# Binding a helical surface of HypA

The binder covers a patch of the hydrogenase maturation factor HypA from Nitrospirota, where two helical stretches and neighbouring loops present hydrophobic side chains interspersed with acidic ones.

Target sequence: MHEVSIALSLLDIAKRYCEEKGYKGVESIGVKIGKASGVMSEALLFAFDAVKIGTIAEKAHLIIDEILVSGFCNTCNNNFTVEEIYALCCPKCGGISFRLETGRELDLFEMEVF

The starting design, a 78-residue minibinder: SQAKRIALAILGAELLKKPKLKVNRRRMKKVFKLVLKSGDEELYKEFEKSLKSMVENPDVTSEDVDKVLDDFEKKAKQ

Structure prediction before any mutation:
Amino acid sequence: MHEVSIALSLLDIAKRYCEEKGYKGVESIGVKIGKASGVMSEALLFAFDAVKIGTIAEKAHLIIDEILVSGFCNTCNNNFTVEEIYALCCPKCGGISFRLETGRELDLFEMEVF
Amino acid sequence: SQAKRIALAILGAELLKKPKLKVNRRRMKKVFKLVLKSGDEELYKEFEKSLKSMVENPDVTSEDVDKVLDDFEKKAKQ
Repeated sequence: MHEVSIALSLLDIAKRYCEEKGYKGVESIGVKIGKASGVMSEALLFAFDAVKIGTIAEKAHLIIDEILVSGFCNTCNNNFTVEEIYALCCPKCGGISFRLETGRELDLFEMEVF
Repeated sequence: SQAKRIALAILGAELLKKPKLKVNRRRMKKVFKLVLKSGDEELYKEFEKSLKSMVENPDVTSEDVDKVLDDFEKKAKQ
């Protein structure tokens, strides 16, 4: 459900942009997705391919830039960078007092139109 | 229809998110496209029902998914 909603939102953004600017279609959409965002890239790619049919983005491909999880743990006073964070805890010490600096991205960063 | 594409997209995304399941996204996309293009309403209903059953089954295997995809690919080509 989450990935399908995101895919539909991307299509709405693309449709509005093309209508406002006079473009006929979309060649590609680039999104940044943090590994801690809760969005699974494979599911989003699938959802986008399914819902784009019959839209201005029918021929478009979705380009996903996955962003690693990084942050700082207040418990062990260490920086960390990991591919995934499985629990809401520090990957080095298990502490629950930490902040994420990257890994929660969900941003459209480019769109190629024609 | 767009409603059918959204319904199948939800089910397919849920299968891809199952942590112990290795689902081939490109294969699933191909079969979804074939079923939707067939225009066969009963085939669509059977496919949706099969996908829902697999999504709701915590013990579903990659082989179970592949078998369903193979079955419906064959049906959609007839």

The binder's first helix lies along the target from Met1 and Glu3 to Ile53, while its second meets target Glu42, Leu45, Phe46 and Asp49. All structures and changes in binding here are computed, not measured. Each round mutates the best design so far and is compared with it.

## Round 1: Q2H, A13I, M28Q

Binder Gln2 grazes target Leu8, Val51 and Ile53, Ala13 grazes target Ala43 and Phe46, and Met28 rests on that phenylalanine. The variant ranks far worse.

The new Ile13 reaches target Met1, Ala43 and Ala47, and Gln28 still meets Phe46, but His2 finds no stable partner. Binder Ile10, Glu14 and Leu16 each lose a contact, suggesting that the bulkier isoleucine displaces the helix.

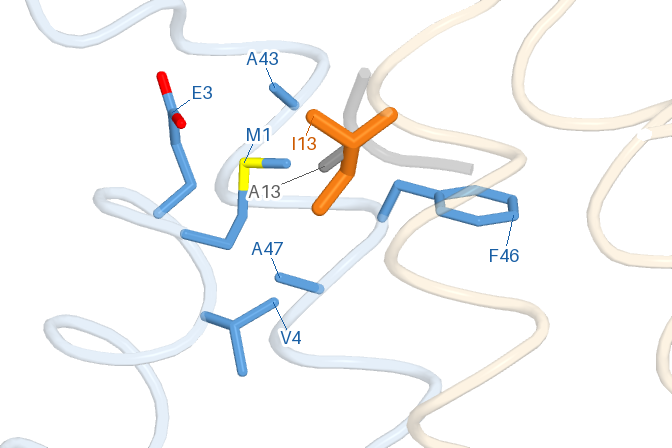
A13I with target Met1, Val4, Ala43, Phe46 and Ala47; in the close-ups, old side chains are gray, new ones orange and target residues blue. The close-ups each come from a single predicted structure, whose polar contacts are dashed; the text goes by what most predictions agree on, which may be fewer bonds.

## Round 2: I10W, L16K, F32A

Binder Ile10 contacts target Met1 and Val4, Leu16 covers target Ala43 and Phe46, and Phe32 also meets Phe46. Predicted affinity is far lower.

No reliable complex emerges. Putting a charge and a very short side chain around target Phe46 plausibly undoes its hydrophobic cover, though the tryptophan may contribute.

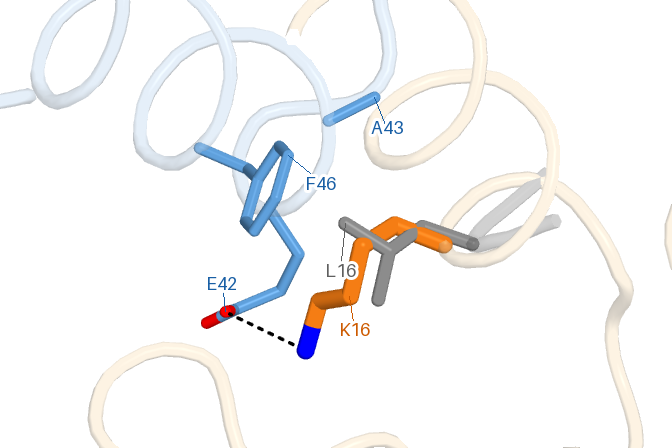
L16K with target Glu42, Ala43 and Phe46.

## Round 3: Q2M, K29L, N57D

Binder Gln2 lightly touches the target, Lys29 forms a salt bridge with target Asp49, and Asn57 sits in a loop without lasting target contact. This design is predicted to bind better and becomes the best so far.

Leu29 lies against target Phe46, Asp49 and Ala50, Met2 brushes target Val51 and Thr55, and Asp57 stays clear. Binder Lys33 gains target Ile53, while binder Glu14 loses its hydrogen bond to the target's Met1 backbone. Burying nonpolar surface may outweigh an exposed salt bridge, although the leucine is not tested alone.

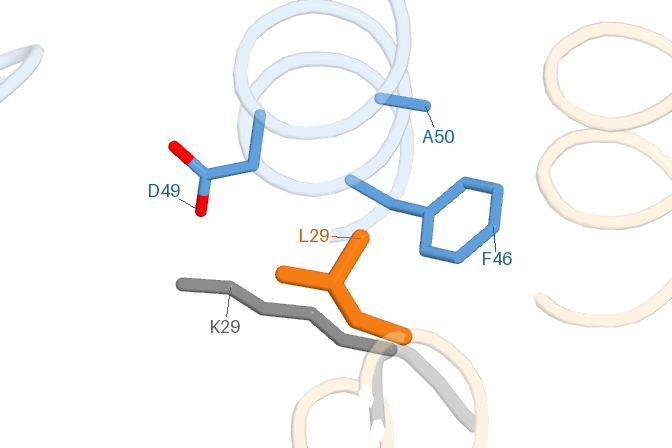
K29L with target Phe46, Asp49 and Ala50.

## Round 4: L8I, L16W

Binder Leu8 skims target Phe46, and Leu16 sits on target Ala43 and Phe46. The pair ranks far worse.

The binder's placement becomes uncertain. Tryptophan may be too large here, and beta-branched isoleucine suits a helix less well than leucine.

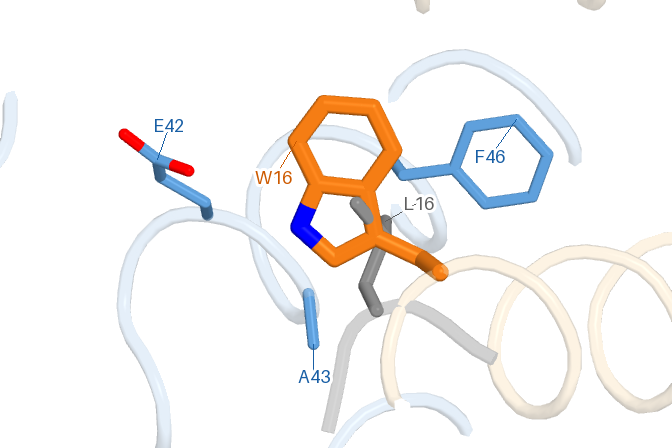
L16W with target Glu42, Ala43 and Phe46.

## Round 5: A9R, F32Q

Binder Ala9 lies just within reach of target Val4, Phe46, Ala47, Ala50 and Val51, while Phe32 contacts target Phe46. Predicted binding is far worse.

No dependable binding geometry is found. Arginine probably fits poorly in the tight, nonpolar space around alanine, and glutamine removes an aromatic contact.

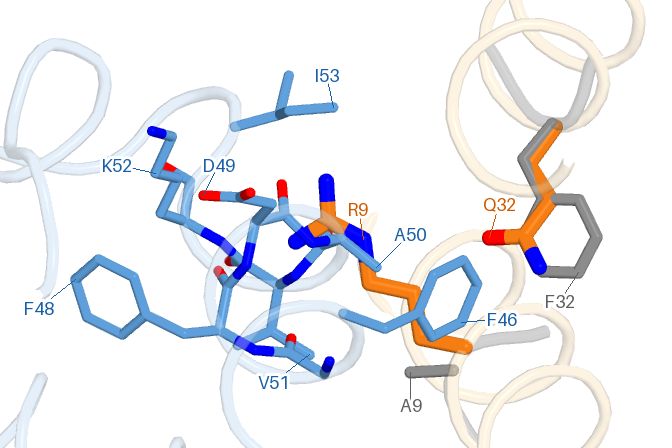
A9R and F32Q laid onto the earlier design's pose, with target Phe46 through Ile53.

## Round 6: L8F, L29D

Binder Leu8 only brushes target Phe46, whereas Leu29 contacts target Phe46, Asp49 and Ala50. The result is a far lower predicted affinity.

Phe8 settles on target Phe46 and Ala50, and binder Ala9 gains target Ala47. However, Asp29 scarcely reaches Phe46, and binder Phe32 loses it. The aspartate probably sacrifices packing while bringing like charge near target Asp49.

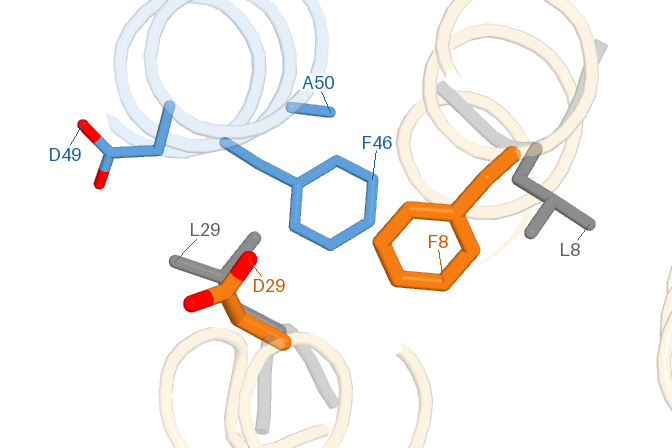
L29D and L8F with target Phe46, Asp49 and Ala50.

## Round 7: R5L, K17E, R25F

Binder Arg5 hydrogen-bonds to the target's Ile53 backbone. Binder Lys17 forms a salt bridge with target Glu3, as Arg25 does with target Glu42 and Asp49; all three also pack against nonpolar residues. The variant is predicted to bind far worse.

It cannot be placed with confidence. The likely cost is losing these polar anchors and setting a glutamate opposite target Glu3.

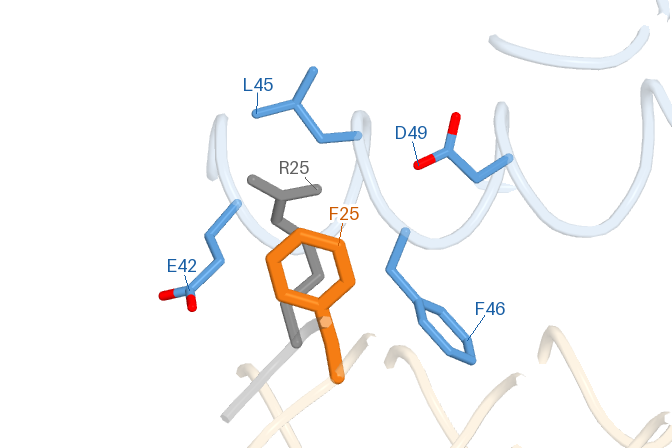
R25F with target Glu42, Leu45, Phe46 and Asp49.

## Round 8: L16F, K33V

Binder Leu16 covers target Ala43 and Phe46, and Lys33 leans on target Ile53. This combination ranks worse.

Phe16 keeps both partners, but Val33 hardly reaches the isoleucine. Binder Phe32 gains target Ala50, while binder Lys17 loses Ala43 and Leu29 loses Phe46. The larger ring may nudge its neighbours aside.

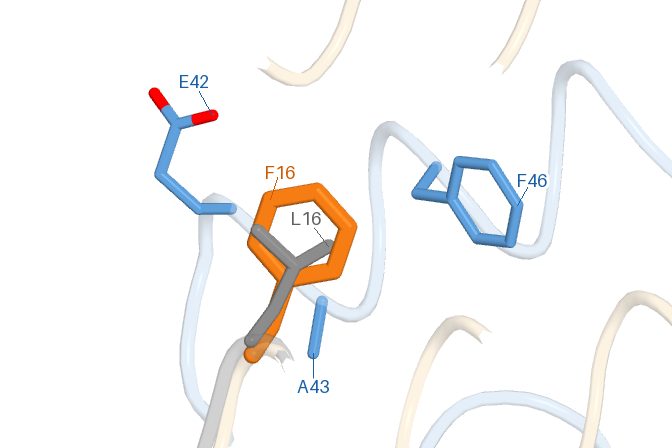
L16F with target Glu42, Ala43 and Phe46.

## Round 9: R5Y, K17Y, F32Y

Binder Arg5 contacts target Ala50 and Ile53, Lys17 meets target Glu3, Met40 and Ala43, and Phe32 touches target Phe46. With three tyrosines, predicted affinity is far lower.

The modelled complex is unreliable. Tyrosine cannot replace lysine's salt bridge and may lack arginine's reach to the target backbone.

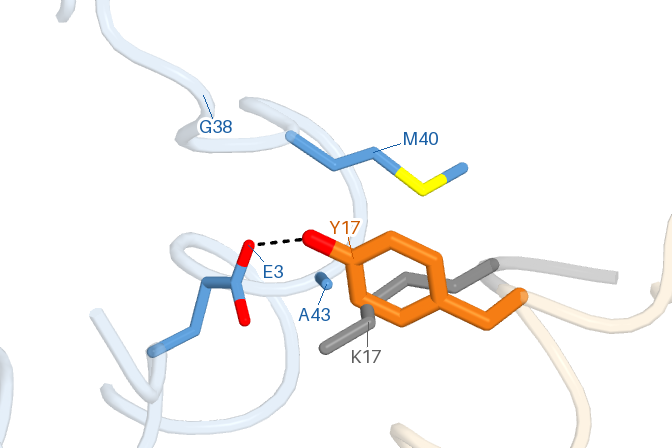
K17Y with target Glu3, Gly38, Met40 and Ala43.

## Round 10: L16T, K33V

The starting contacts are again binder Leu16 on target Ala43 and Phe46, and binder Lys33 on target Ile53. The design ranks far worse.

Thr16 meets target Glu42 and Ala43 but misses Phe46, Val33 only grazes Ile53, and binder Arg25 stops packing against Glu42. Because round 8 shares K33V, the comparison isolates position 16: threonine fares worse than phenylalanine, probably because it leaves target Phe46 less covered.

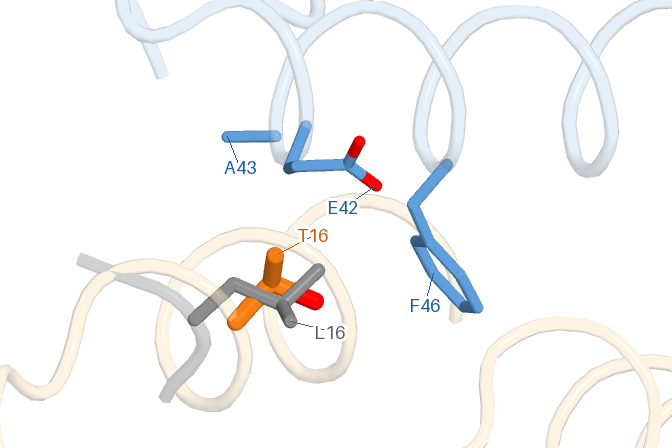
L16T with target Glu42, Ala43 and Phe46.

## Round 11: I10T, K33N

Binder Ile10 rests on target Val4, and Lys33 on target Ile53. Predicted affinity is higher, and both mutations join the best design so far.

Thr10 only skims the valine, and Asn33 has no persistent target contact. Binder Arg5, however, gains a hydrogen bond to the target's Ala50 backbone. Smaller side chains may let the helices settle differently, but the contacts do not clearly explain the gain.

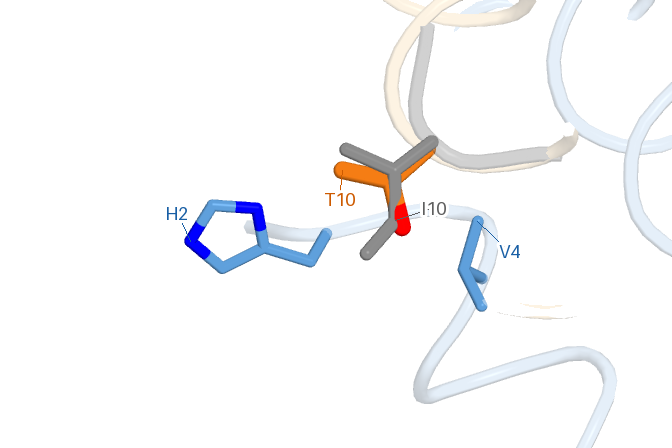
I10T with target His2 and Val4.

## Round 12: M2F, A9R, L16A

Binder Met2 contacts target Val51, Ala9 faces the nonpolar patch around target Ala47, and Leu16 covers target Ala43 and Phe46. The variant is predicted to bind far worse.

No convincing arrangement results. Crowding at position 9 and lost packing at 16 are both plausible, and the effect of Phe2 cannot be separated.

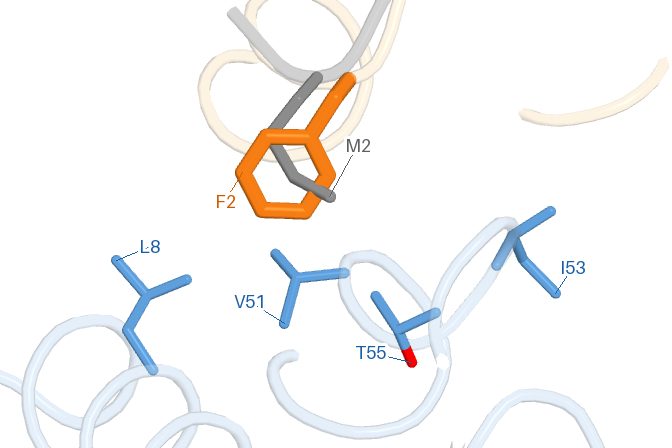
M2F laid onto the earlier design's pose, with target Leu8, Val51, Ile53 and Thr55.

## Round 13: I6A, S53A, K74R

Binder Ile6 touches target Leu8, while Ser53 and Lys74, in the binder's third and fourth helices, make no lasting target contact. The ranking is about the same, so the best design so far stands.

Ala6 brushes target Val4 and Val51, and the other new residues stay clear. Binder Leu16 loses target Ala43, and binder Arg25 its packing on target Glu42. These contacts appear to contribute little.

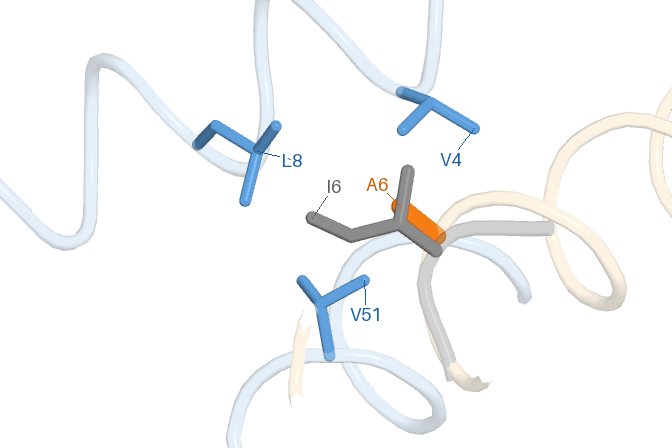
I6A with target Val4, Leu8 and Val51.

## Round 14: T10W, G12W, L29K

Binder Thr10 grazes target Val4, Gly12 grazes target Phe46, and Leu29 contacts target Phe46, Asp49 and Ala50. This variant ranks far worse.

Trp10 meets target His2 and Val4, Trp12 and Lys29 touch target Phe46, and the salt bridge to Asp49 returns. Binder Glu14 also hydrogen-bonds to target His2. Yet binder Leu16 leaves Phe46 for target Met40, and binder Lys17 no longer packs against Glu3 or Met40. The tryptophans seem to gain contacts by displacing established ones.

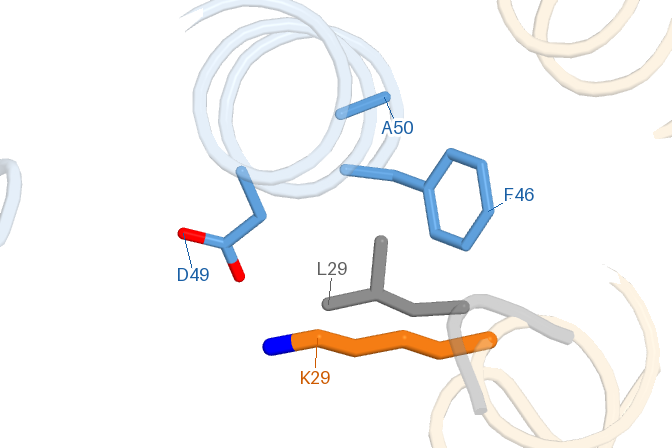
L29K with target Phe46, Asp49 and Ala50.

## Round 15: M2I, G12W, L29K

Binder Met2 rests on target Val51, Gly12 lies near target Phe46, and Leu29 spans target Phe46, Asp49 and Ala50. Predicted affinity is far lower.

The binder's position is unresolved. The two mutations shared with round 14 are the likeliest causes, adding bulk and charge beside target Phe46.

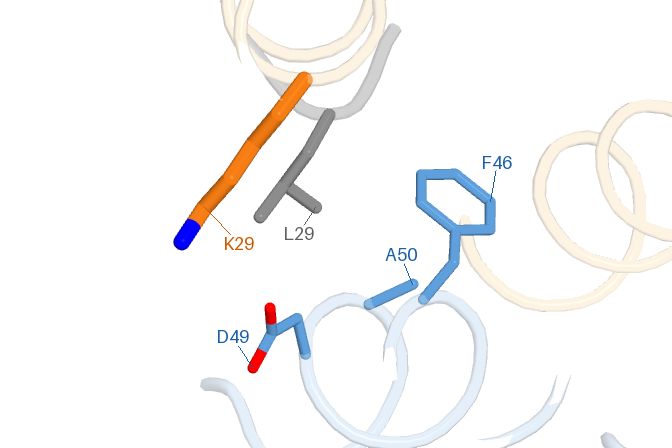
L29K with target Phe46, Asp49 and Ala50.

## Round 16: I6A, E63D

Binder Ile6 contacts target Leu8, and Glu63, in the fourth helix, has no stable target partner. Predicted binding is essentially unchanged, and neither mutation is kept.

Ala6 again skims target Val4 and Val51, Asp63 stays clear, and binder Leu16 loses target Ala43. Together with round 13, this suggests that position 6 needs little bulk.

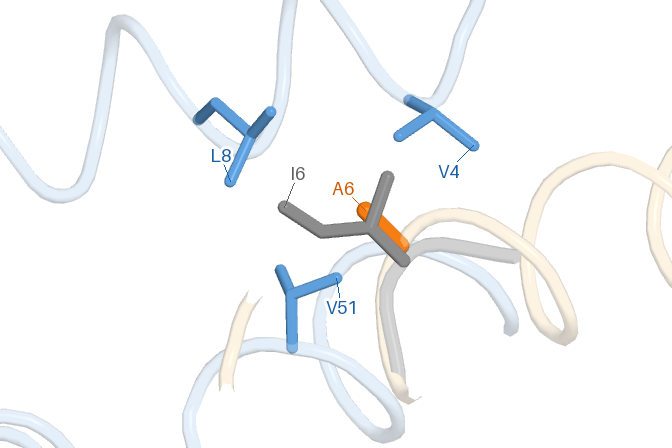
I6A with target Val4, Leu8 and Val51.

## Round 17: R5L, A9Y, F32L

Binder Arg5 hydrogen-bonds to the target's Ala50 backbone and lies against Ile53. Binder Ala9 faces the patch around target Ala47, and Phe32 meets target Phe46. The design ranks far worse.

No trustworthy complex is obtained. Leucine cannot supply arginine's hydrogen bond, tyrosine probably crowds position 9, and Leu32 lacks the aromatic ring.

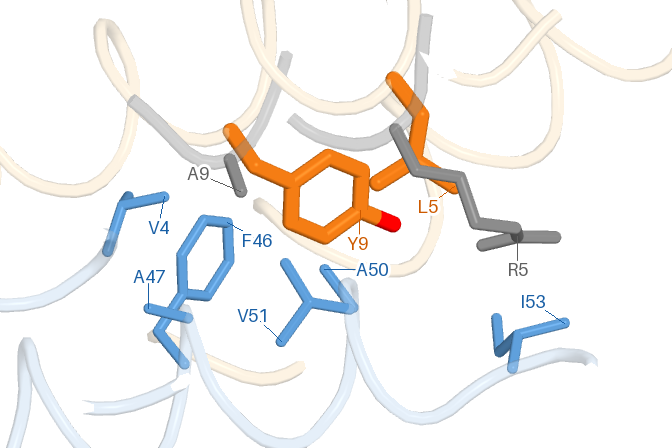
A9Y and R5L with target Val4, Phe46, Ala47, Ala50, Val51 and Ile53.

## What the target favors

The best design overall, from round 11, carries Q2M, I10T, K29L, K33N and N57D. It ranks far better than the start, with a confidently predicted interface.

Its sequence: SMAKRIALATLGAELLKKPKLKVNRRRMLKVFNLVLKSGDEELYKEFEKSLKSMVEDPDVTSEDVDKVLDDFEKKAKQ

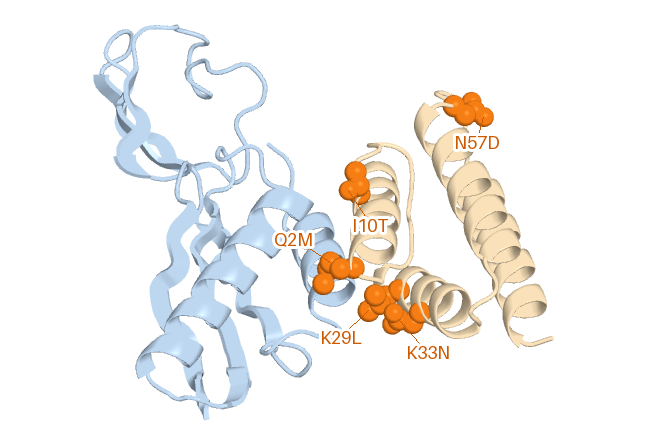
The final complex, with the target pale blue, the binder pale orange and side chains that differ from the start as orange spheres.

Because mutations come in groups, preferences at single positions remain inferences. The predictions favor a hydrophobic collar around target Phe46, built from binder Leu16, Met28, Leu29 and Phe32. Every variant replacing Leu16 or Phe32 ranks worse, and leucine at 29 fares better than either charged alternative.

Around this core, they favor long, basic binder side chains: Lys17 for target Glu3, Arg25 for target Glu42 and Asp49, and Arg5 for the target backbone at Ala50. Binder Met2 adds a nonpolar contact with target Val51, while position 6 tolerates alanine and positions 10 and 33 accept small polar residues.

The predictions disfavor bulk at binder positions 9, 10, 12 and 13, where the first helix approaches the target closely. They also disfavor polar substitutions within the collar and acidic residues facing the target's own carboxylates.